The target is a PemK-like protein from Bacillota.

Target sequence: MIIVDSDVWFAKFPLEEDNSQYISRPVIILNSDRLEVLVIKVTKTAPRTNDKYDIPIIYWQYDNLRFKSTARVAKAILLSSSQLEFKIGSLHPSDFANIEEAFIQFISENG

Starting nanobody, numbered sequentially along the chain: QWQLVESGGGLVQAGGSLRLSCTASGFSISGLYMGWYRQTAGNEREWVALITYLGGGTYADSVKGRFTISRDNAKNTVYLQMNSLKPEDTAVYYCTALRDVGDLLYEAYWGQGTPVTVSS

All structures and outcomes here are computed predictions, and none has been tested in the laboratory.

## Step 1: Y33M

Binder Y33, in CDR1, rests against target F10 and hydrogen-bonds to the target backbone at N64 and R66. Y33M is predicted to be severely damaging, and the starting design stays. No reliable binding pose emerges, plausibly because methionine offers neither the flat ring nor the hydroxyl of tyrosine.

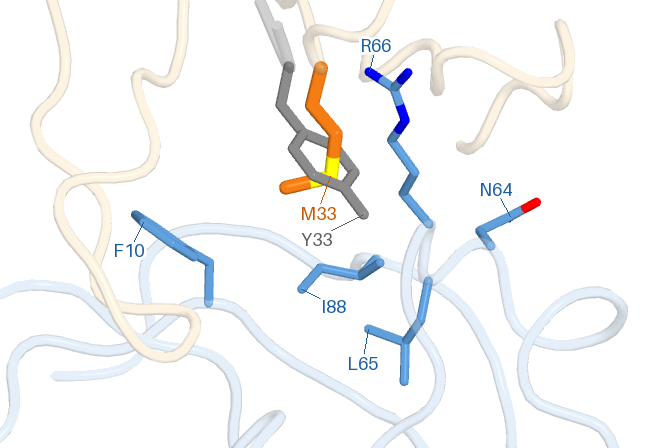
Y33M near target F10, N64 and R66, with the old side chain gray, the new one orange and target residues blue. The close-ups each come from a single predicted structure, whose polar contacts are dashed; the discussion ignores those that don't recur across predictions.

## Step 2: Y33I, Y53D, L98M, L104N

Alongside Y33I, this step alters binder Y53, which touches target L65 and R66; L98, on target F10 and F86; and L104, nestled among target P26, V42, T43, K44 and F67. The variant ranks far worse and cannot be placed with confidence. Removing aromatic rings and putting a polar amide in a largely nonpolar pocket could both contribute.

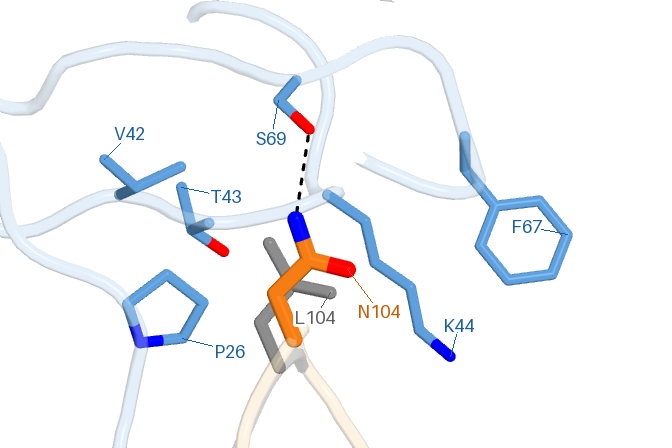
L104N among target P26, V42, T43, K44 and F67.

## Step 3: L105E

In CDR3, binder L105 lies against target I23 and R25. L105E is predicted to be advantageous and gives the best design so far. Glutamate keeps the I23 contact and forms a salt bridge with R25, while binder D100 gains one with target K44. An acidic side chain probably suits the neighboring arginine better than leucine does.

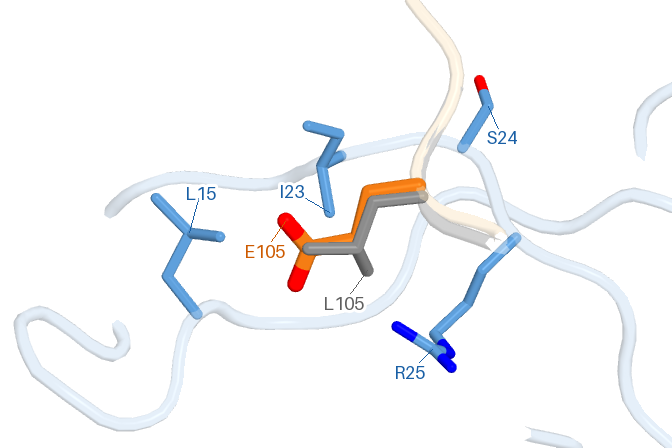
L105E beside target I23 and R25.

## Step 4: G31S, G35M, L98R, D103E

The backbone of binder G31 hydrogen-bonds to target R66, and binder G35 grazes target F86. In CDR3, L98 covers target F10 and F86, and D103 hydrogen-bonds to target R25, T43, K44 and T45. Together the mutations rank far worse, leaving no dependable pose. One suspect is the charge that arginine brings to a hydrophobic patch, though its effect is not isolated.

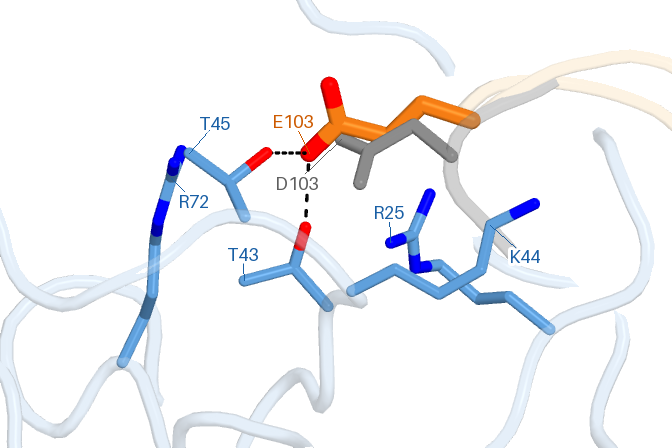
D103E with target R25, T43, K44 and T45.

## Step 5: G35E, Y53R, E105I, Y106V

Binder G35 sits by target F86, Y53 meets target L65 and R66, and E105 pairs with target R25. Binder Y106 contacts target F10, S24 and P26 and bonds to S24 backbone to backbone. The combination is predicted to be highly damaging. The pose is uncertain, but isoleucine cannot keep the salt bridge, and valine likely covers less surface than tyrosine.

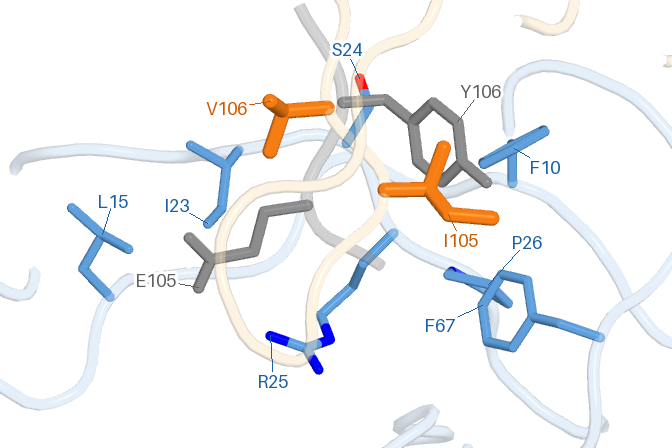
Y106V and E105I near target F10, I23, S24, R25 and P26.

## Step 6: A108V

Binder A108, in CDR3, has no consistent contact with the target. A108V ranks better and is carried forward with L105E. Valine reaches target F86, probably extending the hydrophobic cover around that ring. The gain comes despite the loss of the binder's D100 salt bridge, its L50 contact with target F10 and its Y106 contact with target P26.

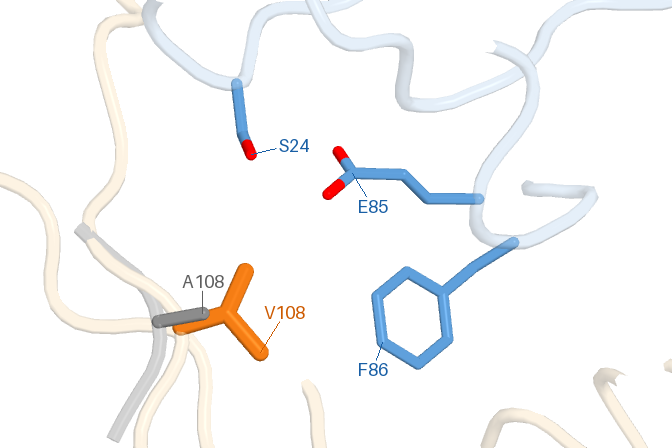
A108V with target S24, E85 and F86.

## Step 7: L54A

In CDR2, binder L54 makes no lasting contact with the target. L54A is predicted to be tolerated, ranking about level with the best design so far, and is not adopted here. Alanine makes no steady contact either, which suggests that the larger side chain adds little to the interface.

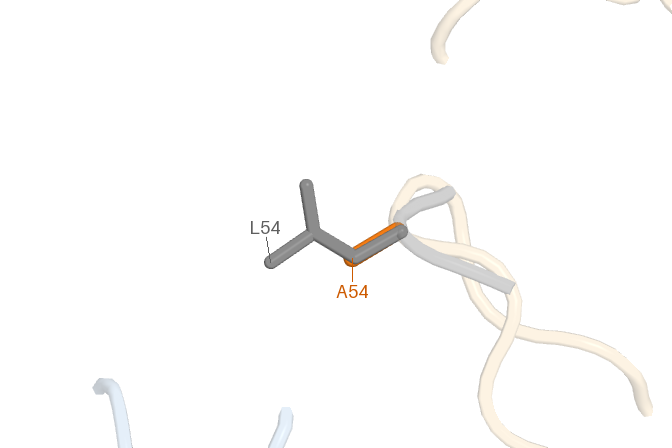
L54A, with no target residue near enough to be drawn.

## Step 8: G31D, G35M, Y53I, D103Y

Binder G31 and Y53 both engage target R66, binder G35 lies near target F86, and the backbone of binder D103 bonds to target R25. This set ranks far worse and yields no trustworthy pose. Larger side chains at the glycines or at position 103 may crowd the interface or distort the loops.

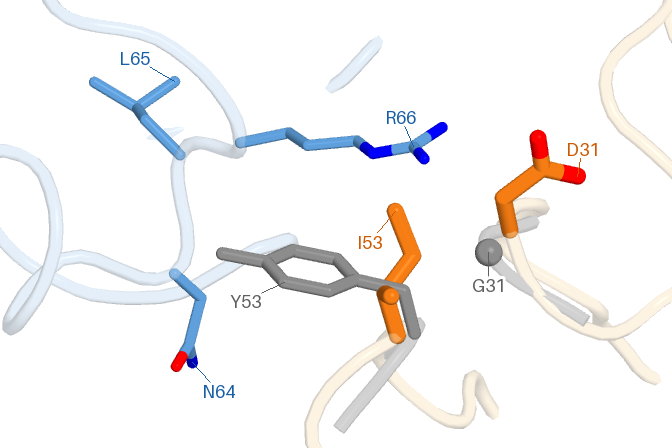
Y53I and G31D near target N64, L65 and R66, with the variant laid onto the earlier design's pose.

## Step 9: L104V

Binder L104 occupies the pocket lined by target P26, V42, T43, K44 and F67. Shortening it to valine is predicted to be damaging, so leucine stays. Valine keeps the other contacts but no longer reaches V42, suggesting that filling the depth of this pocket matters.

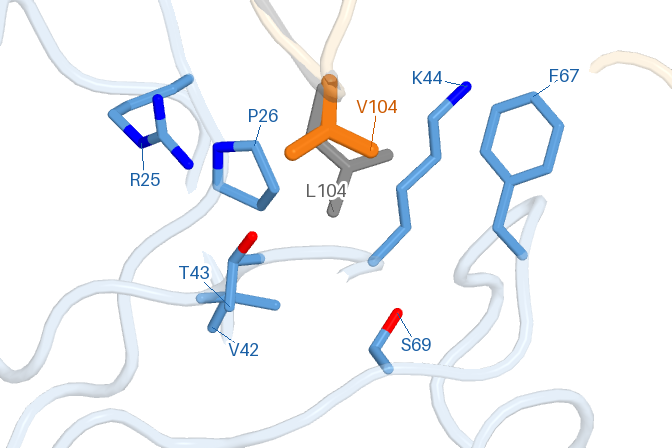
L104V among target P26, V42, T43, K44 and F67.

## Step 10: G31D, D103Q, E105Y, Y106M

Binder G31 bonds to target R66, while binder D103, E105 and Y106 run along the target strand from I23 to R25. With these mutations the design ranks far worse, and its placement is unresolved. Losing the charge at 105 and the ring at 106 may loosen the hold of CDR3, but no single mutation can be blamed.

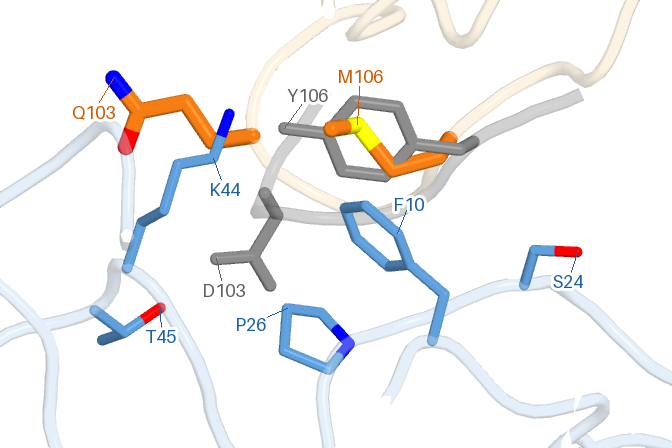
Y106M and D103Q with target F10, S24, P26, K44 and T45.

## Step 11: T52S, Y53P, L54A, D100E

In CDR2, T52 touches target N64, Y53 contacts target L65 and R66, and L54 has no steady partner. In CDR3, D100 only brushes target F67. The combination is predicted to be advantageous, and all of it enters the best design so far.

Binder E100 forms a salt bridge with target K44, perhaps helped by its longer reach. Binder S52 still touches target N64, and P53 rests on target R66, although the hydrogen bonds from binder Y53 and G31 are gone. Binder Y33, L50 and D103 gain packing against target F67, F10 and T43, respectively. L54A alone made little difference, but the credit cannot be divided among the mutations.

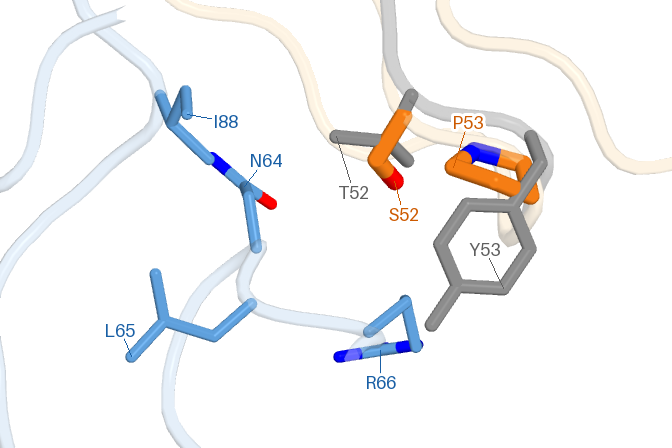
Y53P and T52S beside target N64, L65 and R66.

## Step 12: G56N

Binder G56, in CDR2, makes only glancing contact with target N64. G56N ranks worse. Asparagine adds a hydrogen bond to N64, but binder Y33 loses its bond to the target R66 backbone and its packing against target F67 and I88. That disturbance may outweigh the new bond and the gains elsewhere.

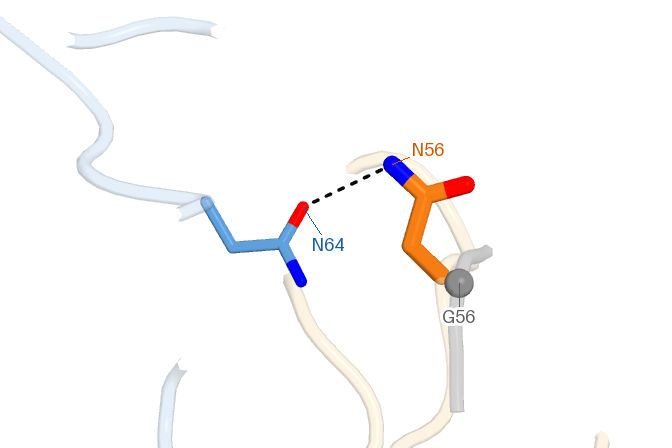
G56N next to target N64.

## Step 13: L104F

This mutation puts a ring where binder L104 meets target P26, V42, T43, K44 and F67. It is predicted to be damaging. Phenylalanine touches the same residues, so its own contacts do not explain the result. Binder D103 and Y106 lose packing against target T43 and P26, respectively, hinting that the ring shifts its neighbors.

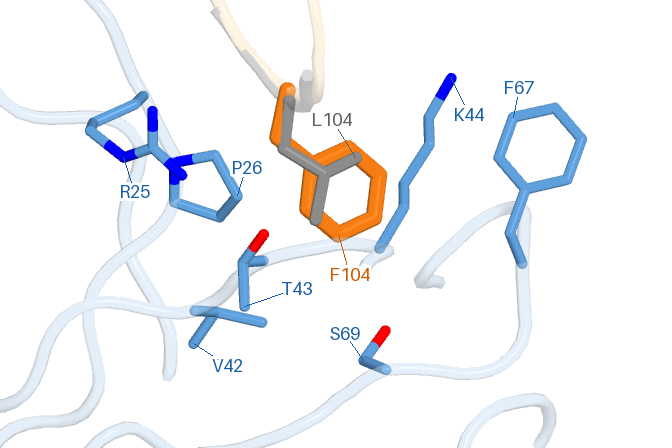
L104F among target P26, V42, T43, K44 and F67.

## Step 14: G56S

A small polar side chain replaces binder G56, on the fringe of target N64. The variant ranks worse than the best design so far. Like asparagine, serine hydrogen-bonds to N64 while binder Y33 loses touch with target F67. Glycine may permit a loop shape worth more than the added bond.

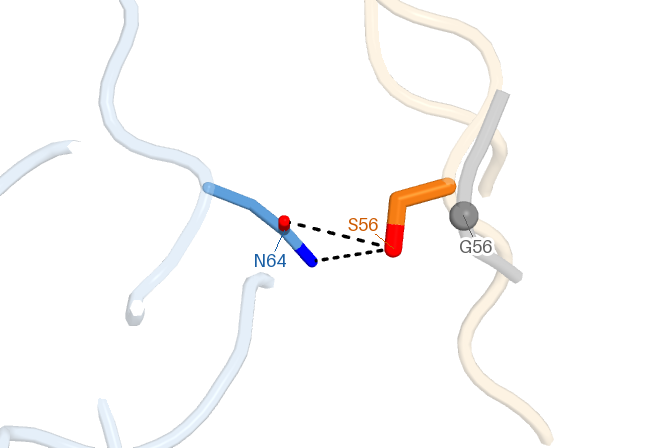
G56S next to target N64.

## Step 15: Y33L

Binder Y33 now lies against target F10, F67 and I88 and still bonds to the target backbone at N64 and R66. Y33L ranks far worse. Leucine merely skims N64, and binder W47 loses contact with target W9, E85 and K87. Hydrophobicity alone seems insufficient at 33, and the disruption appears to spread to the framework.

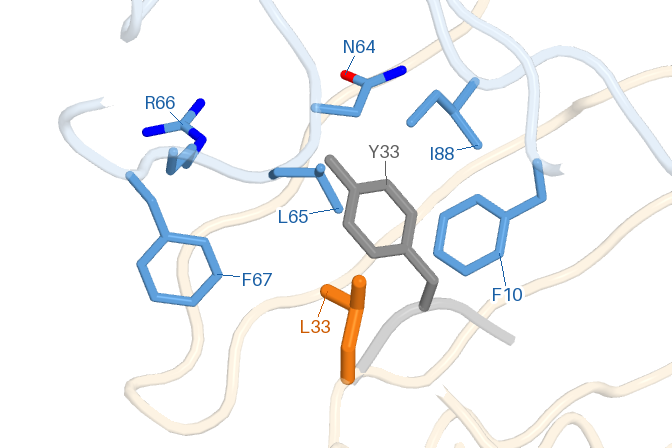
Y33L with target F10, N64, R66, F67 and I88.

## Step 16: L98P, D103E, E105T, Y106H

These mutations all fall in CDR3, where L98 covers target F10 and F86, D103 engages target R25, T43 and K44, E105 pairs with target R25, and Y106 lies along target F10, S24 and P26. The set is predicted to be severely damaging, with no convincing pose. Proline may bend the loop, and threonine cannot replace the salt bridge, though the effects are inseparable here.

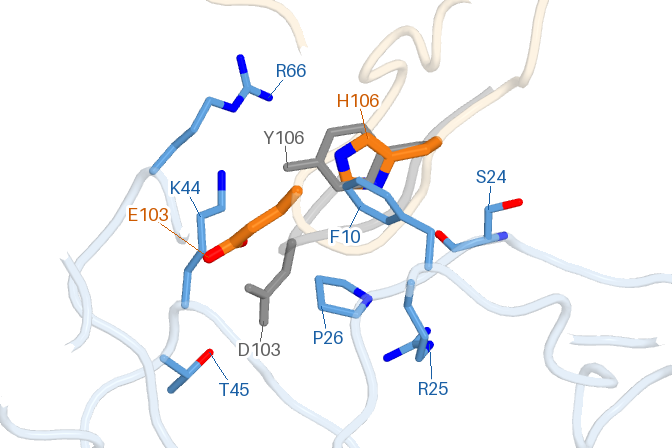
Y106H and D103E near target F10, S24, R25, P26 and K44.

## Step 17: Y33W

A larger aromatic replaces binder Y33, which packs against target F10, F67 and I88 and bonds to the backbone of target N64 and R66. Y33W ranks worse, though less drastically than Y33M or Y33L. Tryptophan touches target F10, N64 and I88 but makes neither hydrogen bond, and binder S52 and P53 lose their contacts. A ring apparently does only part of tyrosine's job.

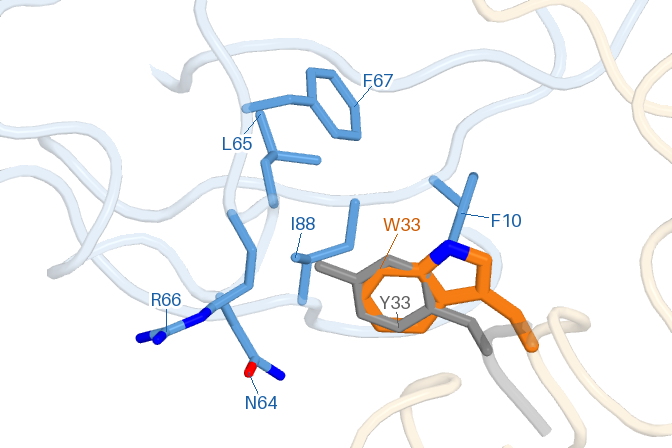
Y33W with target F10, N64, R66, F67 and I88.

## Step 18: S52G, D103N, L104Y, Y106F

Binder S52 touches target N64, D103 bonds to target R25, T43 and K44, L104 fills the pocket by target V42, and Y106 lies along target S24. The mutations are predicted to be tolerated, ranking about the same, and are not carried forward.

Binder N103 preserves the hydrogen bonds, and F106 keeps the backbone pairing with target S24. Binder Y104 adds bonds to target S69 and the F67 backbone, while binder Y33 loses some packing. Gains and losses may cancel.

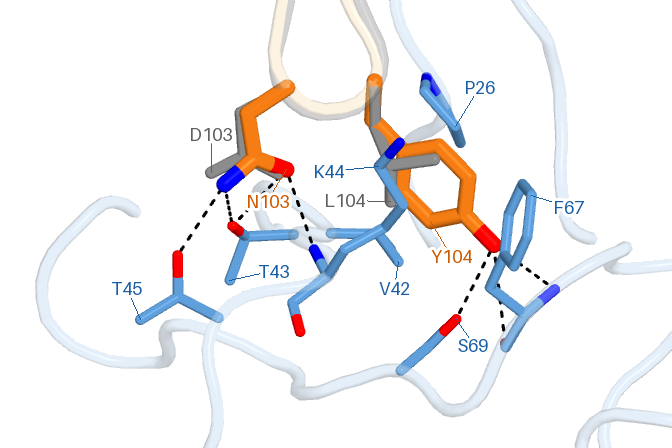
L104Y and D103N near target T43, K44, T45, F67 and S69.

## Step 19: L50W, G56Y, T58I, L98M

Binder L50 and L98 share target F10 and F86, with L50 also on target I88. Binder G56 borders target N64, and T58 bonds to the target K87 backbone. The variant ranks far worse. Binder W50 now bonds to that backbone but leaves F10, I58 loses threonine's bond, and Y33 loses its links to target R66, F67 and I88. Added bulk in CDR2 plausibly displaces Y33.

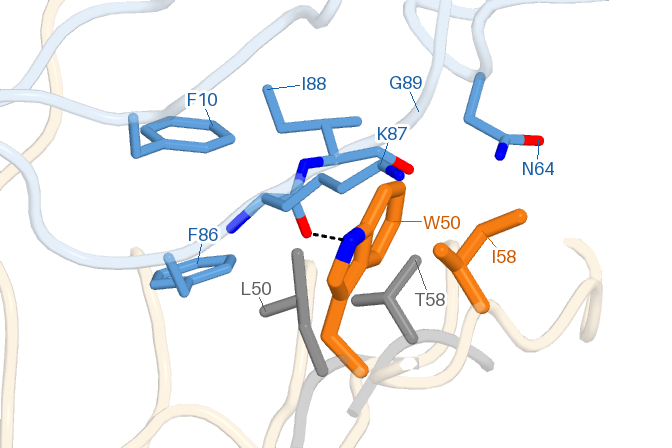
L50W and T58I with target F10, N64, F86, K87 and I88.

## What the target wants

The best design overall comes from step 11. It carries T52S, Y53P, L54A, D100E, L105E and A108V, ranks far better than the start and has a confidently predicted interface.

Final sequence: QWQLVESGGGLVQAGGSLRLSCTASGFSISGLYMGWYRQTAGNEREWVALISPAGGGTYADSVKGRFTISRDNAKNTVYLQMNSLKPEDTAVYYCTALREVGDLEYEVYWGQGTPVTVSS

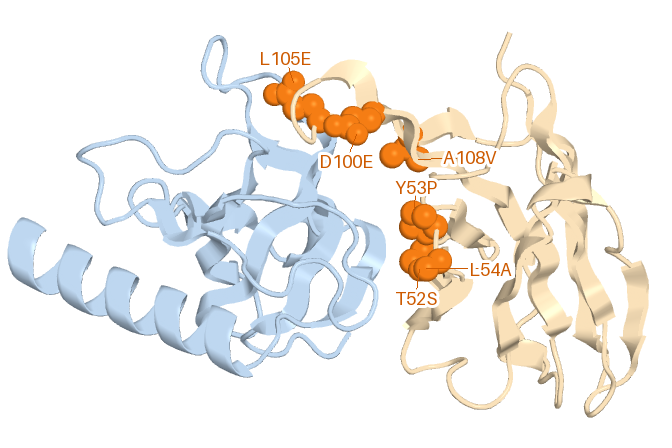
The final complex, with the target pale blue, the binder pale orange and side chains that differ from the start as orange spheres.

The predictions favor hydrophobic cover over target F10 and F86, supplied by binder Y37, W47, L50, L98 and V108. Tyrosine is preferred at binder position 33, where it combines ring packing with hydrogen bonds to the target backbone.

In CDR3, they favor glutamate at 105 opposite target R25 and leucine at 104 reaching target V42. The best design also has glutamate at 100 facing target K44, a compact hydrogen-bonding side chain at 103 and an aromatic at 106, although these positions were never varied alone. Binder position 54 appears to need no large side chain.

The predictions argue against replacing binder Y33, putting valine or phenylalanine at 104, or adding a side chain at G56. Combinations that enlarge binder G35, replace L98 or crowd CDR2 also fare poorly. A new hydrogen bond seems to be of little value here if it unsettles the packing around it.